Side-chain swaps in a nanobody against Dialister methylmalonyl-CoA mutase

This site poses a mixed chemical problem: nonpolar side chains and exposed backbone lie among helices rich in charged residues. A binder has to cover that surface while compensating for the water it strips from polar groups. The target is methylmalonyl-CoA mutase from Dialister, possibly a single domain of it, and the binder is a nanobody with three binding loops, CDR1 to CDR3.

Target sequence: MNQEMERQKSVELTKKLADMEGRRPRLYMADMEEDHSKEERKLAATTFADGGWDVDVGSMEIPEDTARHAVENDVHFIYFSTDSPNRVHLTVELERALTLQGRDDILIALQQGEEKEKETLFRYGIAAVFPKDYPLEQASLTMLGLLMAQMEDESD

Starting nanobody: EVQLVESGGGLVQPGGSLRLSCAASGRGFRLFHMGWFRQAPGQEREFVALISAAGVNTDYSDSAKGRFTISRDNAKNTVYLQMNSLKPEDTGVYFCAAWHIGKPDDIYWGQGTQVTVSS

The predicted pose of the binder on its target:
């Protein structure tokens, strides 16, 4: 509804997380090249960066490679966006790859999920599922809220 | 570790209502997706409803849609299932379930609460 208020809240939350951890929350944005143009990827990345995230972008062709990148770069959240009919399988394989590397603390959100997919994705530990037209500013607040909860749990 | 304790089950007539509660103990309630499953005698446990950790996503089985509402209260570490327009086929043991975000197949279950719908 009020995108500017949501962006400002996102900036406030990323700053709070940075004060707690010593660095800005890092978002890895992944997609499949056939789904998005270079311009679309850049615009989406800019939106999250304007919301205070430290944004890195790449493609998801092999979940194990995406997981390795996220682990090597100490990513907080992976935001996977795709129209692929294989999205549930790819997302689950990404979660498995992170778990095998001992980094199940790196959270995954899937953009362009469908209503019928939510139970399966959540059972496999996927942190958030967003429909195709879900506003990026609201997705940012959702993901930051989960990171805040994760860090508060760890600090005790 | 989280422990789940369900309450609110009972005997009701068809068309009646019940509200189930599931109290969670342990740390990190906000990091769990929460759900309800049910099991009738001789049948497999079936999905009823789910609410995401962030609380913005809900999902329901076809039989629950329009009659049941899942909700959560993070201040009380509690999830609820409001069940309206109950039918005899809703009879069964209702289990609360929790999944930690990021930890697949690590499901915590309550002991269940009996719901019986009959005249």
């Amino acid at each position: 509804m009020n995108q500017e208020m949501e962006r400002q809240k996102s900036v406030e939350l990323t700053k709070k997380l940075a004060d707690m951890e010593g660095r800005r929350p890092r978002l890895y944005m992944a997609d499949m090249e056939e789904d998005h143009s270079k311009e679309e990827r850049k615009l989406a990345a800019t939106t999250f960066a304007d919301g205070g995230w430290d944004v890195d972008v790449g493609s998801m062709e092999i979940p194990e490679d995406t997981a390795r990148h996220a682990v090597e770069n100490d990513v907080h959240f992976i935001y996977f966006s795709t129209d692929s009919p294989n999205r549930v399988h790819l997302t689950v394989e990404l979660e498995r790859a992170l778990t095998l590397q001992g980094r199940d603390d790196i959270l995954i959100a899937l953009q362009q999920g469908e209503e019928k997919e939510k139970e399966t994705l959540f059972r496999y530990g996927i942190a958030a599922v967003f429909p195709k037209d879900y506003p990026l500013e609201q997705a940012s607040l959702t993901m930051l809220g989960l990171l805040m909860a994760q860090m508060e749990d760890e600090s005790d | 570790e989280v422990q789940l304790v369900e309450s609110g089950g009972g005997l009701v007539q068809p068309g009646g209502s019940l509200r189930l509660s599931c109290a969670a103990s342990g740390r990190g309630f906000r990091l769990f997706h929460m759900g309800w499953f049910r099991q009738a005698p001789g049948q497999e446990r079936e999905f009823v409803a789910l609410i995401s950790a962030a609380g913005v996503n809900t999902d329901y089985s076809d039989s629950a849609k329009g009659r049941f509402t899942i909700s959560r209260d993070n201040a009380k570490n509690t999830v609820y299932l409001q069940m309206n327009s109950l039918k005899p086929e809703d009879t069964g043991v209702y289990f609360c379930a929790a999944w930690h975000i990021g930890k697949p197949d690590d499901i915590y279950w309550g002991q269940g609460t009996q719901v019986t719908v009959s005249s």

All structures here are computed, and all outcomes are predictions drawn from them, not measurements. Numbering runs sequentially along each chain and follows no antibody scheme. Every swap is in the binder, and each candidate is built on and compared with the best design so far.

The first candidate is p.Ala54Arg, in CDR2, where alanine rests against target Leu146. Binding-wise, the variant is predicted to be severely impaired. The nanobody adopts a different pose, with its arginine against target Gln150 and Glu152 and hydrogen-bonded to the Gln150 backbone. A long, charged side chain probably cannot fit where the methyl group sat. The starting design stays.

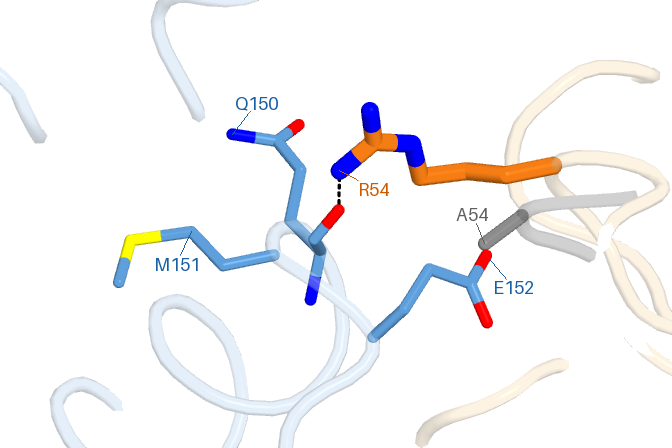
The p.Ala54Arg swap near target Gln150 and Glu152, with the old binder laid onto the new pose, the old side chain gray, the new one orange and target residues blue. These views use one predicted model apiece and draw its polar contacts as dashes; the discussion ignores those that don't recur across predictions.

Next comes p.Ala54Thr + p.Gly102Arg + p.Lys103Gly. The alanine touches target Leu146, while in CDR3 the glycine bonds backbone to backbone with target Gly125 and the lysine touches target Asp104. Here's what the trio does to this binder: it lowers predicted affinity, and is dropped. Threonine keeps the leucine contact and the new glycine's backbone bonds to target Glu95. Arginine reaches target Asp105, Leu107 and Gln150, but the Gly125 bond disappears. That loss may matter, though no swap is isolated.

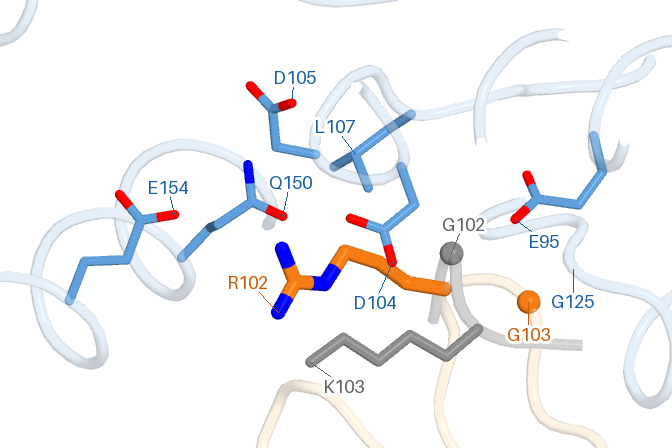
The p.Gly102Arg + p.Lys103Gly swaps with target Glu95, Asp105, Leu107 and Gly125.

In p.Thr58Ser, the CDR2 threonine being replaced only grazes target Glu115 and Lys118. Where this swap is made, computed affinity is roughly preserved. The serine's backbone bonds to target Lys118, and binder Lys65 gains a salt bridge to target Glu115, apparently to little benefit. Threonine stays.

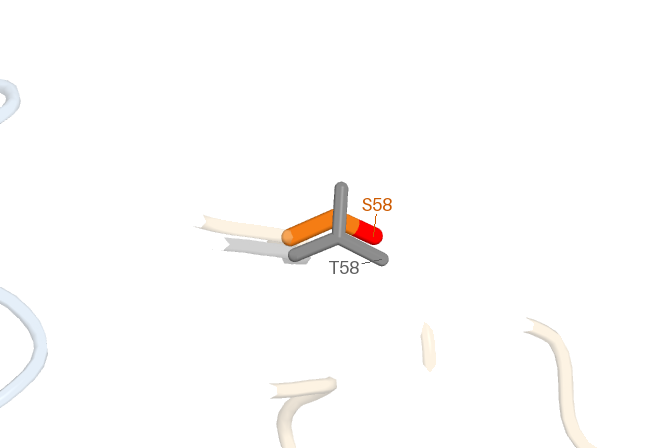
The p.Thr58Ser swap, with no target residue close enough to draw.

The swap p.Ile101Gln replaces a CDR3 isoleucine lying against target Leu107 and Ala127. Predicted binding is greatly impaired, and the swap is discarded. No reliable pose emerges, so there are no new contacts to read. A plausible cause is the cost of burying an amide against nonpolar side chains.

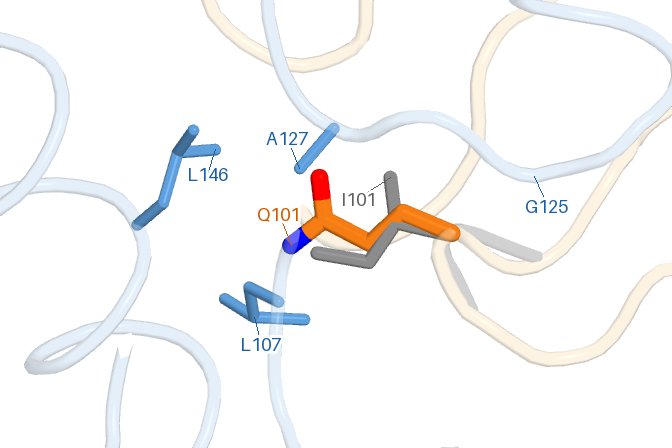
The p.Ile101Gln swap with target Leu107, Ala127 and Leu146.

In CDR1, p.His33Met replaces a histidine that touches target Phe122 and Ala127 and hydrogen-bonds to the backbone of target Ile126. The swap sharply lowers expected affinity, so histidine is retained. The complex cannot be modelled with confidence. Methionine's side chain cannot donate a hydrogen bond, which may leave the target backbone without a partner.

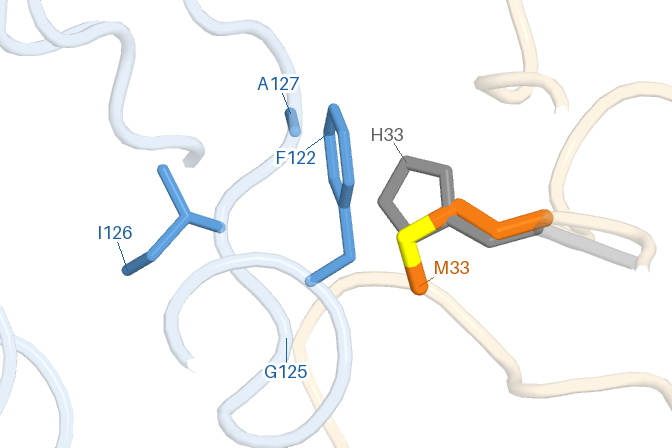
The p.His33Met swap with target Phe122, Ile126 and Ala127.

With p.Ile101Arg, the isoleucine on target Leu107 and Ala127 changes again. Where arginine goes in, predicted affinity falls steeply, and the swap is not kept. As with glutamine, no dependable pose appears, suggesting that this patch needs a hydrophobic partner.

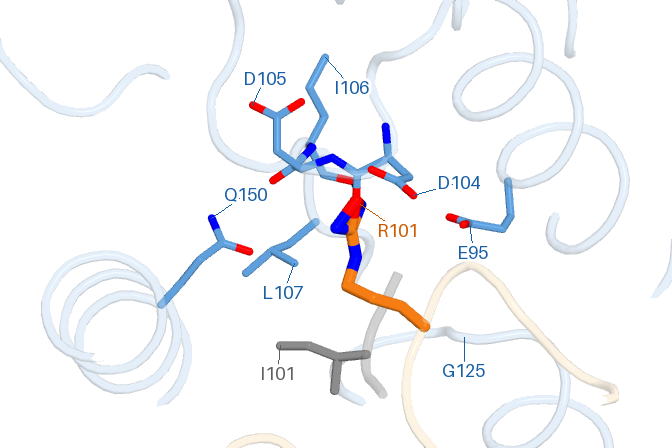
The p.Ile101Arg swap with target Asp104, Asp105 and Leu107.

The candidate p.Ala54Lys returns to the alanine on target Leu146. Binding-wise, the modelled variant is heavily impaired. The pose changes, bringing lysine against target Asp153 and Glu154, with its backbone bonded to the aspartate. Both long cations displace the binder, probably because room beside the leucine is limited. Alanine stays.

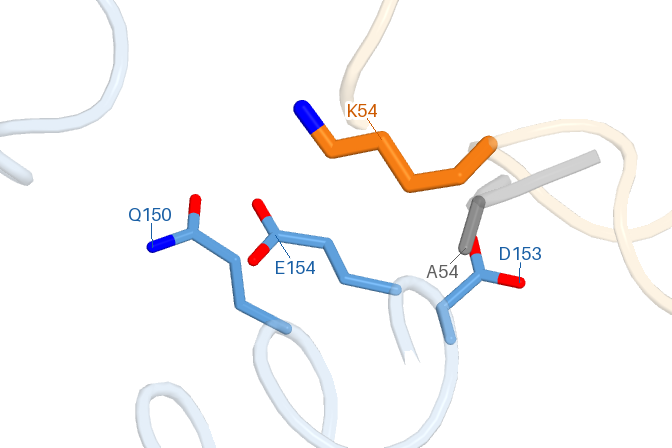
The p.Ala54Lys swap with target Asp153 and Glu154, the old binder laid onto the new pose.

Next, p.Thr58Gln revisits the threonine that skims target Glu115 and Lys118. Here's what it does: it leaves predicted affinity about unchanged, and is not adopted. Like serine, glutamine bonds to target Lys118 through its backbone, so the side chain seems to matter little.

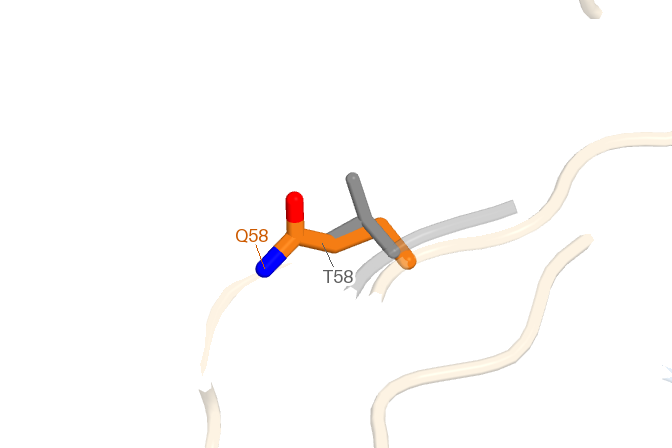
The p.Thr58Gln swap, with no target residue within drawing distance.

In CDR3, p.Trp99Phe replaces a tryptophan lying against target Arg123. Where this swap is made, computed affinity climbs. Phenylalanine keeps the arginine contact. Binder Asp59 now touches target Lys118 and bonds to the backbone of target Glu119, while binder Leu50 loses contact with that glutamate. The smaller ring may let the nanobody settle more comfortably against this helix. This becomes the best design so far.

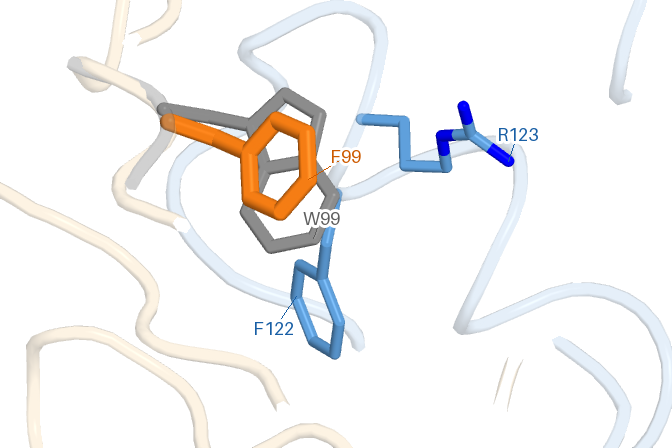
The p.Trp99Phe swap with target Phe122 and Arg123.

The next candidate is p.Leu31Tyr + p.Lys103Arg + p.Pro104Val. The CDR1 leucine touches target Ala149, Gln150 and Asp153, the lysine target Asp104, and the CDR3 proline target Glu95 and Tyr124. Predicted binding is badly impaired, and none is kept. Tyrosine adds a bond to target Gln150 and reaches target Leu107, which binder Ile101 loses. Arginine makes only glancing contacts, and valine retains just target Tyr124. Crowding by tyrosine or loss of proline's rigidity could outweigh the new polar contacts elsewhere.

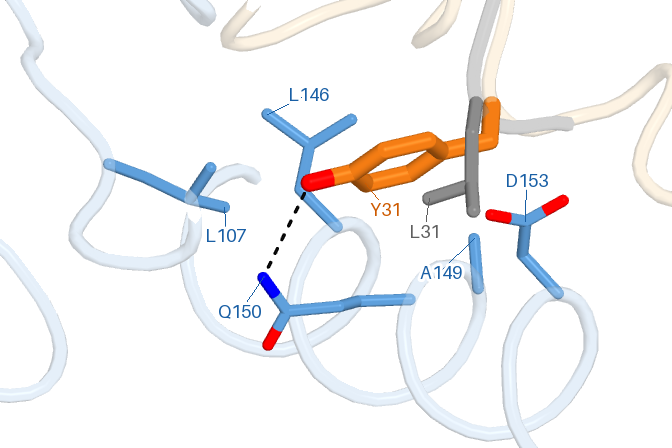
The p.Leu31Tyr swap with target Leu107, Ala149, Gln150 and Asp153.

In CDR2, p.Asn57Gln lengthens a residue that currently touches target Phe122 and bonds to the backbone of target Val129. Here's what it does to this binder: it raises predicted affinity. Glutamine keeps both interactions and also nestles against the valine, so the extra methylene probably improves the fit. It joins p.Trp99Phe in the best design so far.

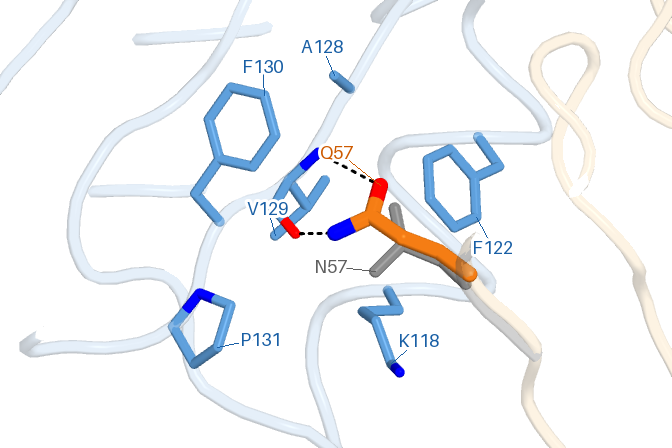
The p.Asn57Gln swap with target Phe122 and Val129.

The swap p.Leu31Phe changes only the leucine on target Ala149, Gln150 and Asp153. Where it is made, expected affinity drops, so leucine stays. The ring touches target Leu107 and Gln150, and binder Arg27 loses its salt bridge to target Asp153. Binder Ile101 again loses target Leu107, suggesting that an aromatic ring here intrudes on CDR3's space.

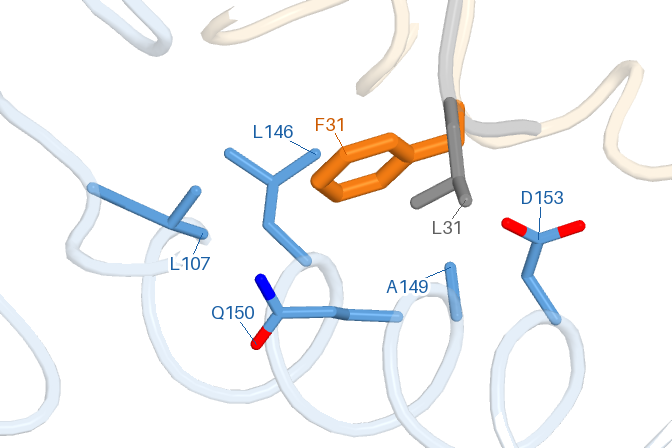
The p.Leu31Phe swap with target Leu107 and Gln150.

Next is p.Gln57Glu + p.Ile101Phe + p.Lys103Asp. The glutamine engages target Phe122 and Val129, the isoleucine target Leu107, Ala127 and Leu146, and the lysine target Asp104. Binding-wise, the variant is computed to be severely impaired, and is set aside. Phenylalanine keeps the isoleucine's partners, but glutamate loses packing against the valine, aspartate sits near the like-charged target Asp104, and binder Gly102 loses its bond to target Gly125. Repulsion and a shifted loop may both contribute.

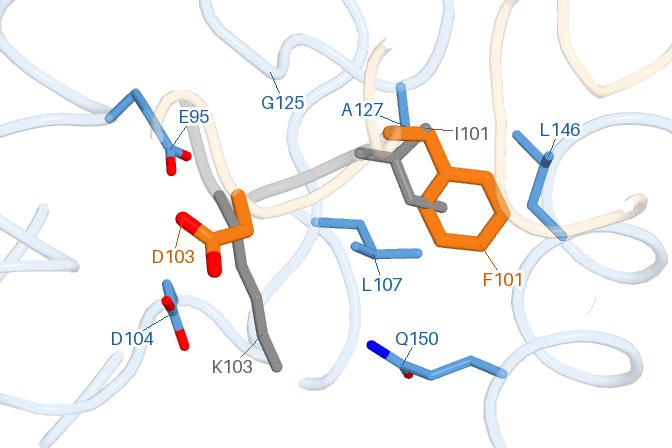
The p.Ile101Phe + p.Lys103Asp swaps with target Asp104, Leu107 and Ala127.

In CDR2, p.Ala53Gly trims an alanine that just brushes target Leu146. This lowers modelled affinity, and alanine is retained. Glycine brushes the same residue, while binder Arg27 loses a bond to the backbone of target Asp153. The local contacts do not explain the result; added loop flexibility might.

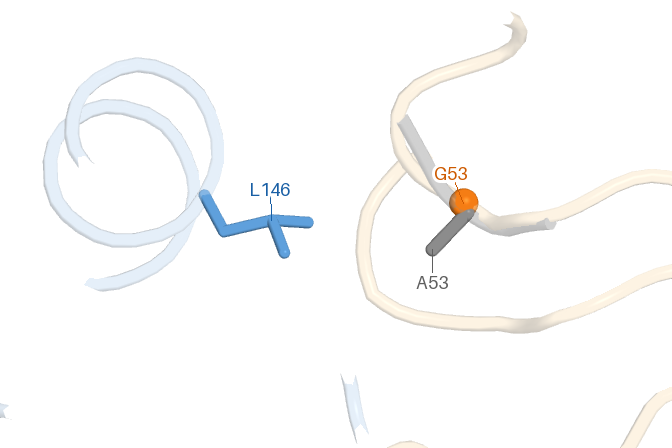
The p.Ala53Gly swap with target Leu146.

The candidate p.Gln57His replaces the glutamine on target Phe122 and Val129. Where it is made, predicted affinity plunges. Histidine keeps the phenylalanine contact and the backbone bond, but leans on target Tyr134 instead of Val129, and binder Thr58 loses its bond to target Lys118. A rigid ring likely fits less well than the flexible glutamine, which stays.

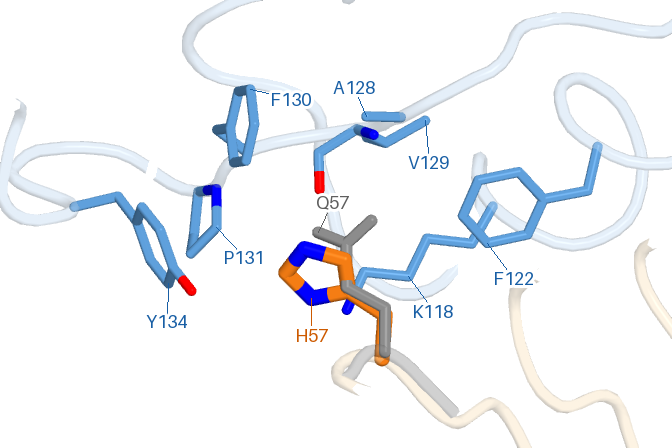
The p.Gln57His swap with target Phe122, Val129 and Tyr134.

In p.Gly28Tyr + p.Leu50Glu + p.Ala54Leu, the CDR1 glycine hardly reaches target Asp153, the CDR2 leucine touches target Phe122, and the alanine meets target Leu146. Expected binding is greatly impaired, and the set is dropped. Each new residue keeps its partner, with glutamate also bonding to the backbone of target Glu119 and leucine reaching target Gly145. However, binder Leu31 loses target Asp153, and binder Gln57 loses packing against target Val129. An acid beside an acid, or the added bulk, could be responsible.

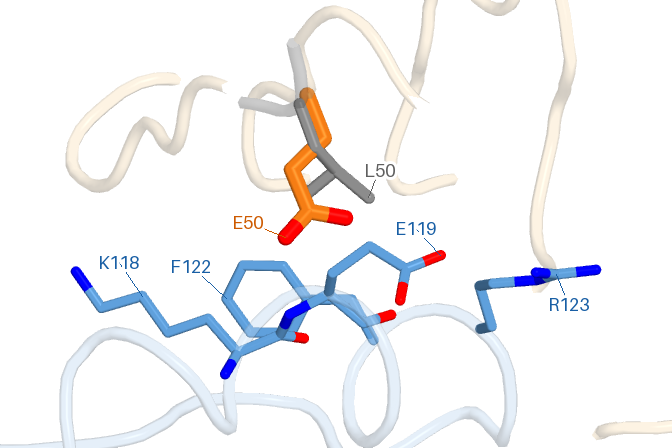
The p.Leu50Glu swap with target Glu119 and Phe122.

Another candidate is p.Arg27Ile + p.Leu50Tyr + p.Phe99Ile. The CDR1 arginine pairs with target Asp153 and touches target Asp156, the leucine meets target Phe122, and the phenylalanine meets target Arg123. Together the swaps lower predicted affinity and are not carried forward. Binder Ile27 finds no lasting contact, tyrosine adds target Glu119, and binder Ile99 holds target Arg123, though binder Phe37 loses it. Removing a positive charge from the target's acidic end is one plausible cost.

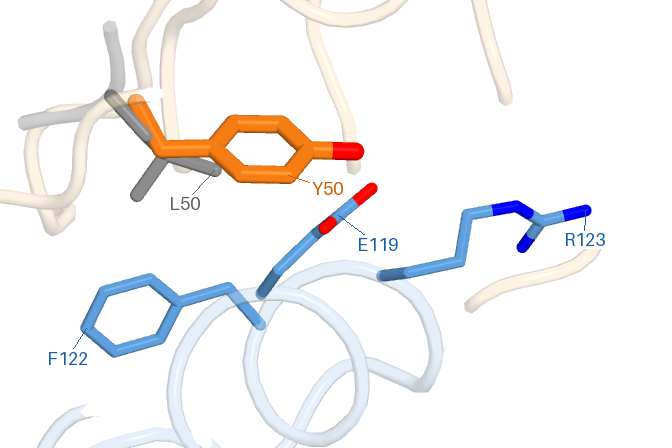
The p.Leu50Tyr swap with target Glu119, Phe122 and Arg123.

In p.His33Asn + p.Ile101Leu + p.Ile107Gln, the histidine engages target Phe122, Ile126 and Ala127, binder Ile101 touches target Leu107, Ala127 and Leu146, and binder Ile107, in CDR3, has no consistent target contact. Where these swaps are made, predicted affinity climbs, and all are kept. Asparagine bonds to the backbones of both target Phe122 and Ile126, leucine preserves the nonpolar contacts, and glutamine remains unengaged. The backbones of binder Gly102 and Lys103 gain bonds to target Glu95, and binder Pro104 reaches target Arg96. Better hydrogen bonding may explain the gain, but no single swap can be credited.

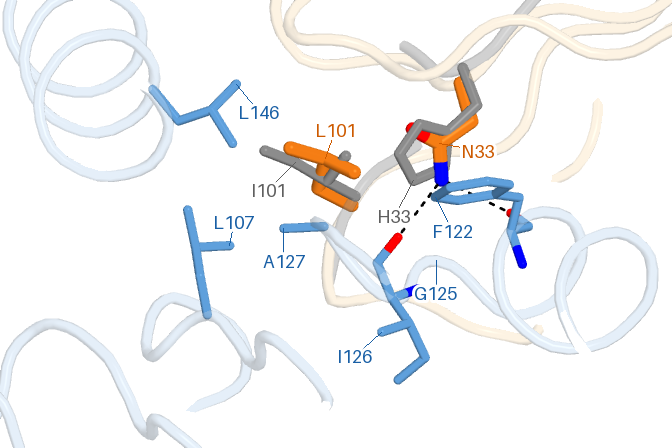
The p.His33Asn + p.Ile101Leu swaps with target Leu107, Phe122, Ile126 and Ala127.

The best design overall is therefore p.His33Asn + p.Asn57Gln + p.Trp99Phe + p.Ile101Leu + p.Ile107Gln. It is predicted to bind far better than the start, with a confidently modelled interface.

Final nanobody: EVQLVESGGGLVQPGGSLRLSCAASGRGFRLFNMGWFRQAPGQEREFVALISAAGVQTDYSDSAKGRFTISRDNAKNTVYLQMNSLKPEDTGVYFCAAFHLGKPDDQYWGQGTQVTVSS

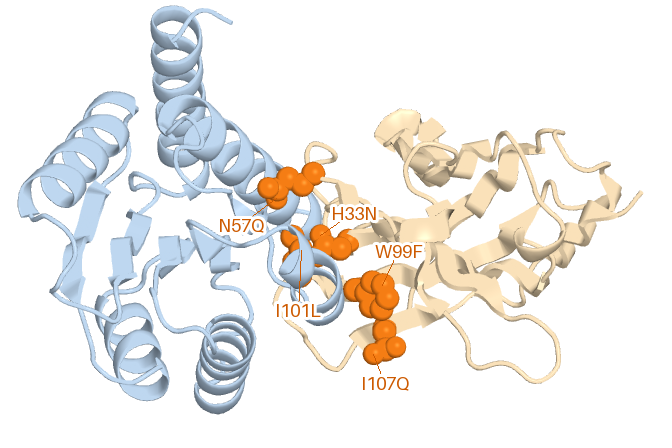
The whole final complex, with the target pale blue, the binder pale orange and side chains that differ from the start as orange spheres.

For this target, the predictions favor an aliphatic side chain at binder position 101, against target Leu107, Ala127 and Leu146, and a small alanine at binder position 54. They favor amides that reach the target backbone, with binder Asn33 and Gln57 both also touching target Phe122, and phenylalanine over tryptophan at binder position 99, against target Arg123. Around this core, the favored design retains binder Leu31, Leu50, Ala53 and the Gly102 to Pro104 stretch, with binder Arg27 and Arg30 facing the target's acidic end. Binder position 58 appears tolerant.

On the binder, the predictions disfavor polar or charged residues at 101, long cations at 54, methionine at 33, histidine at 57, glycine at 53 and aromatic rings at 31. Acids at binder positions 50 and 103, next to target carboxylates, also look unfavorable, though that evidence comes only from combined swaps.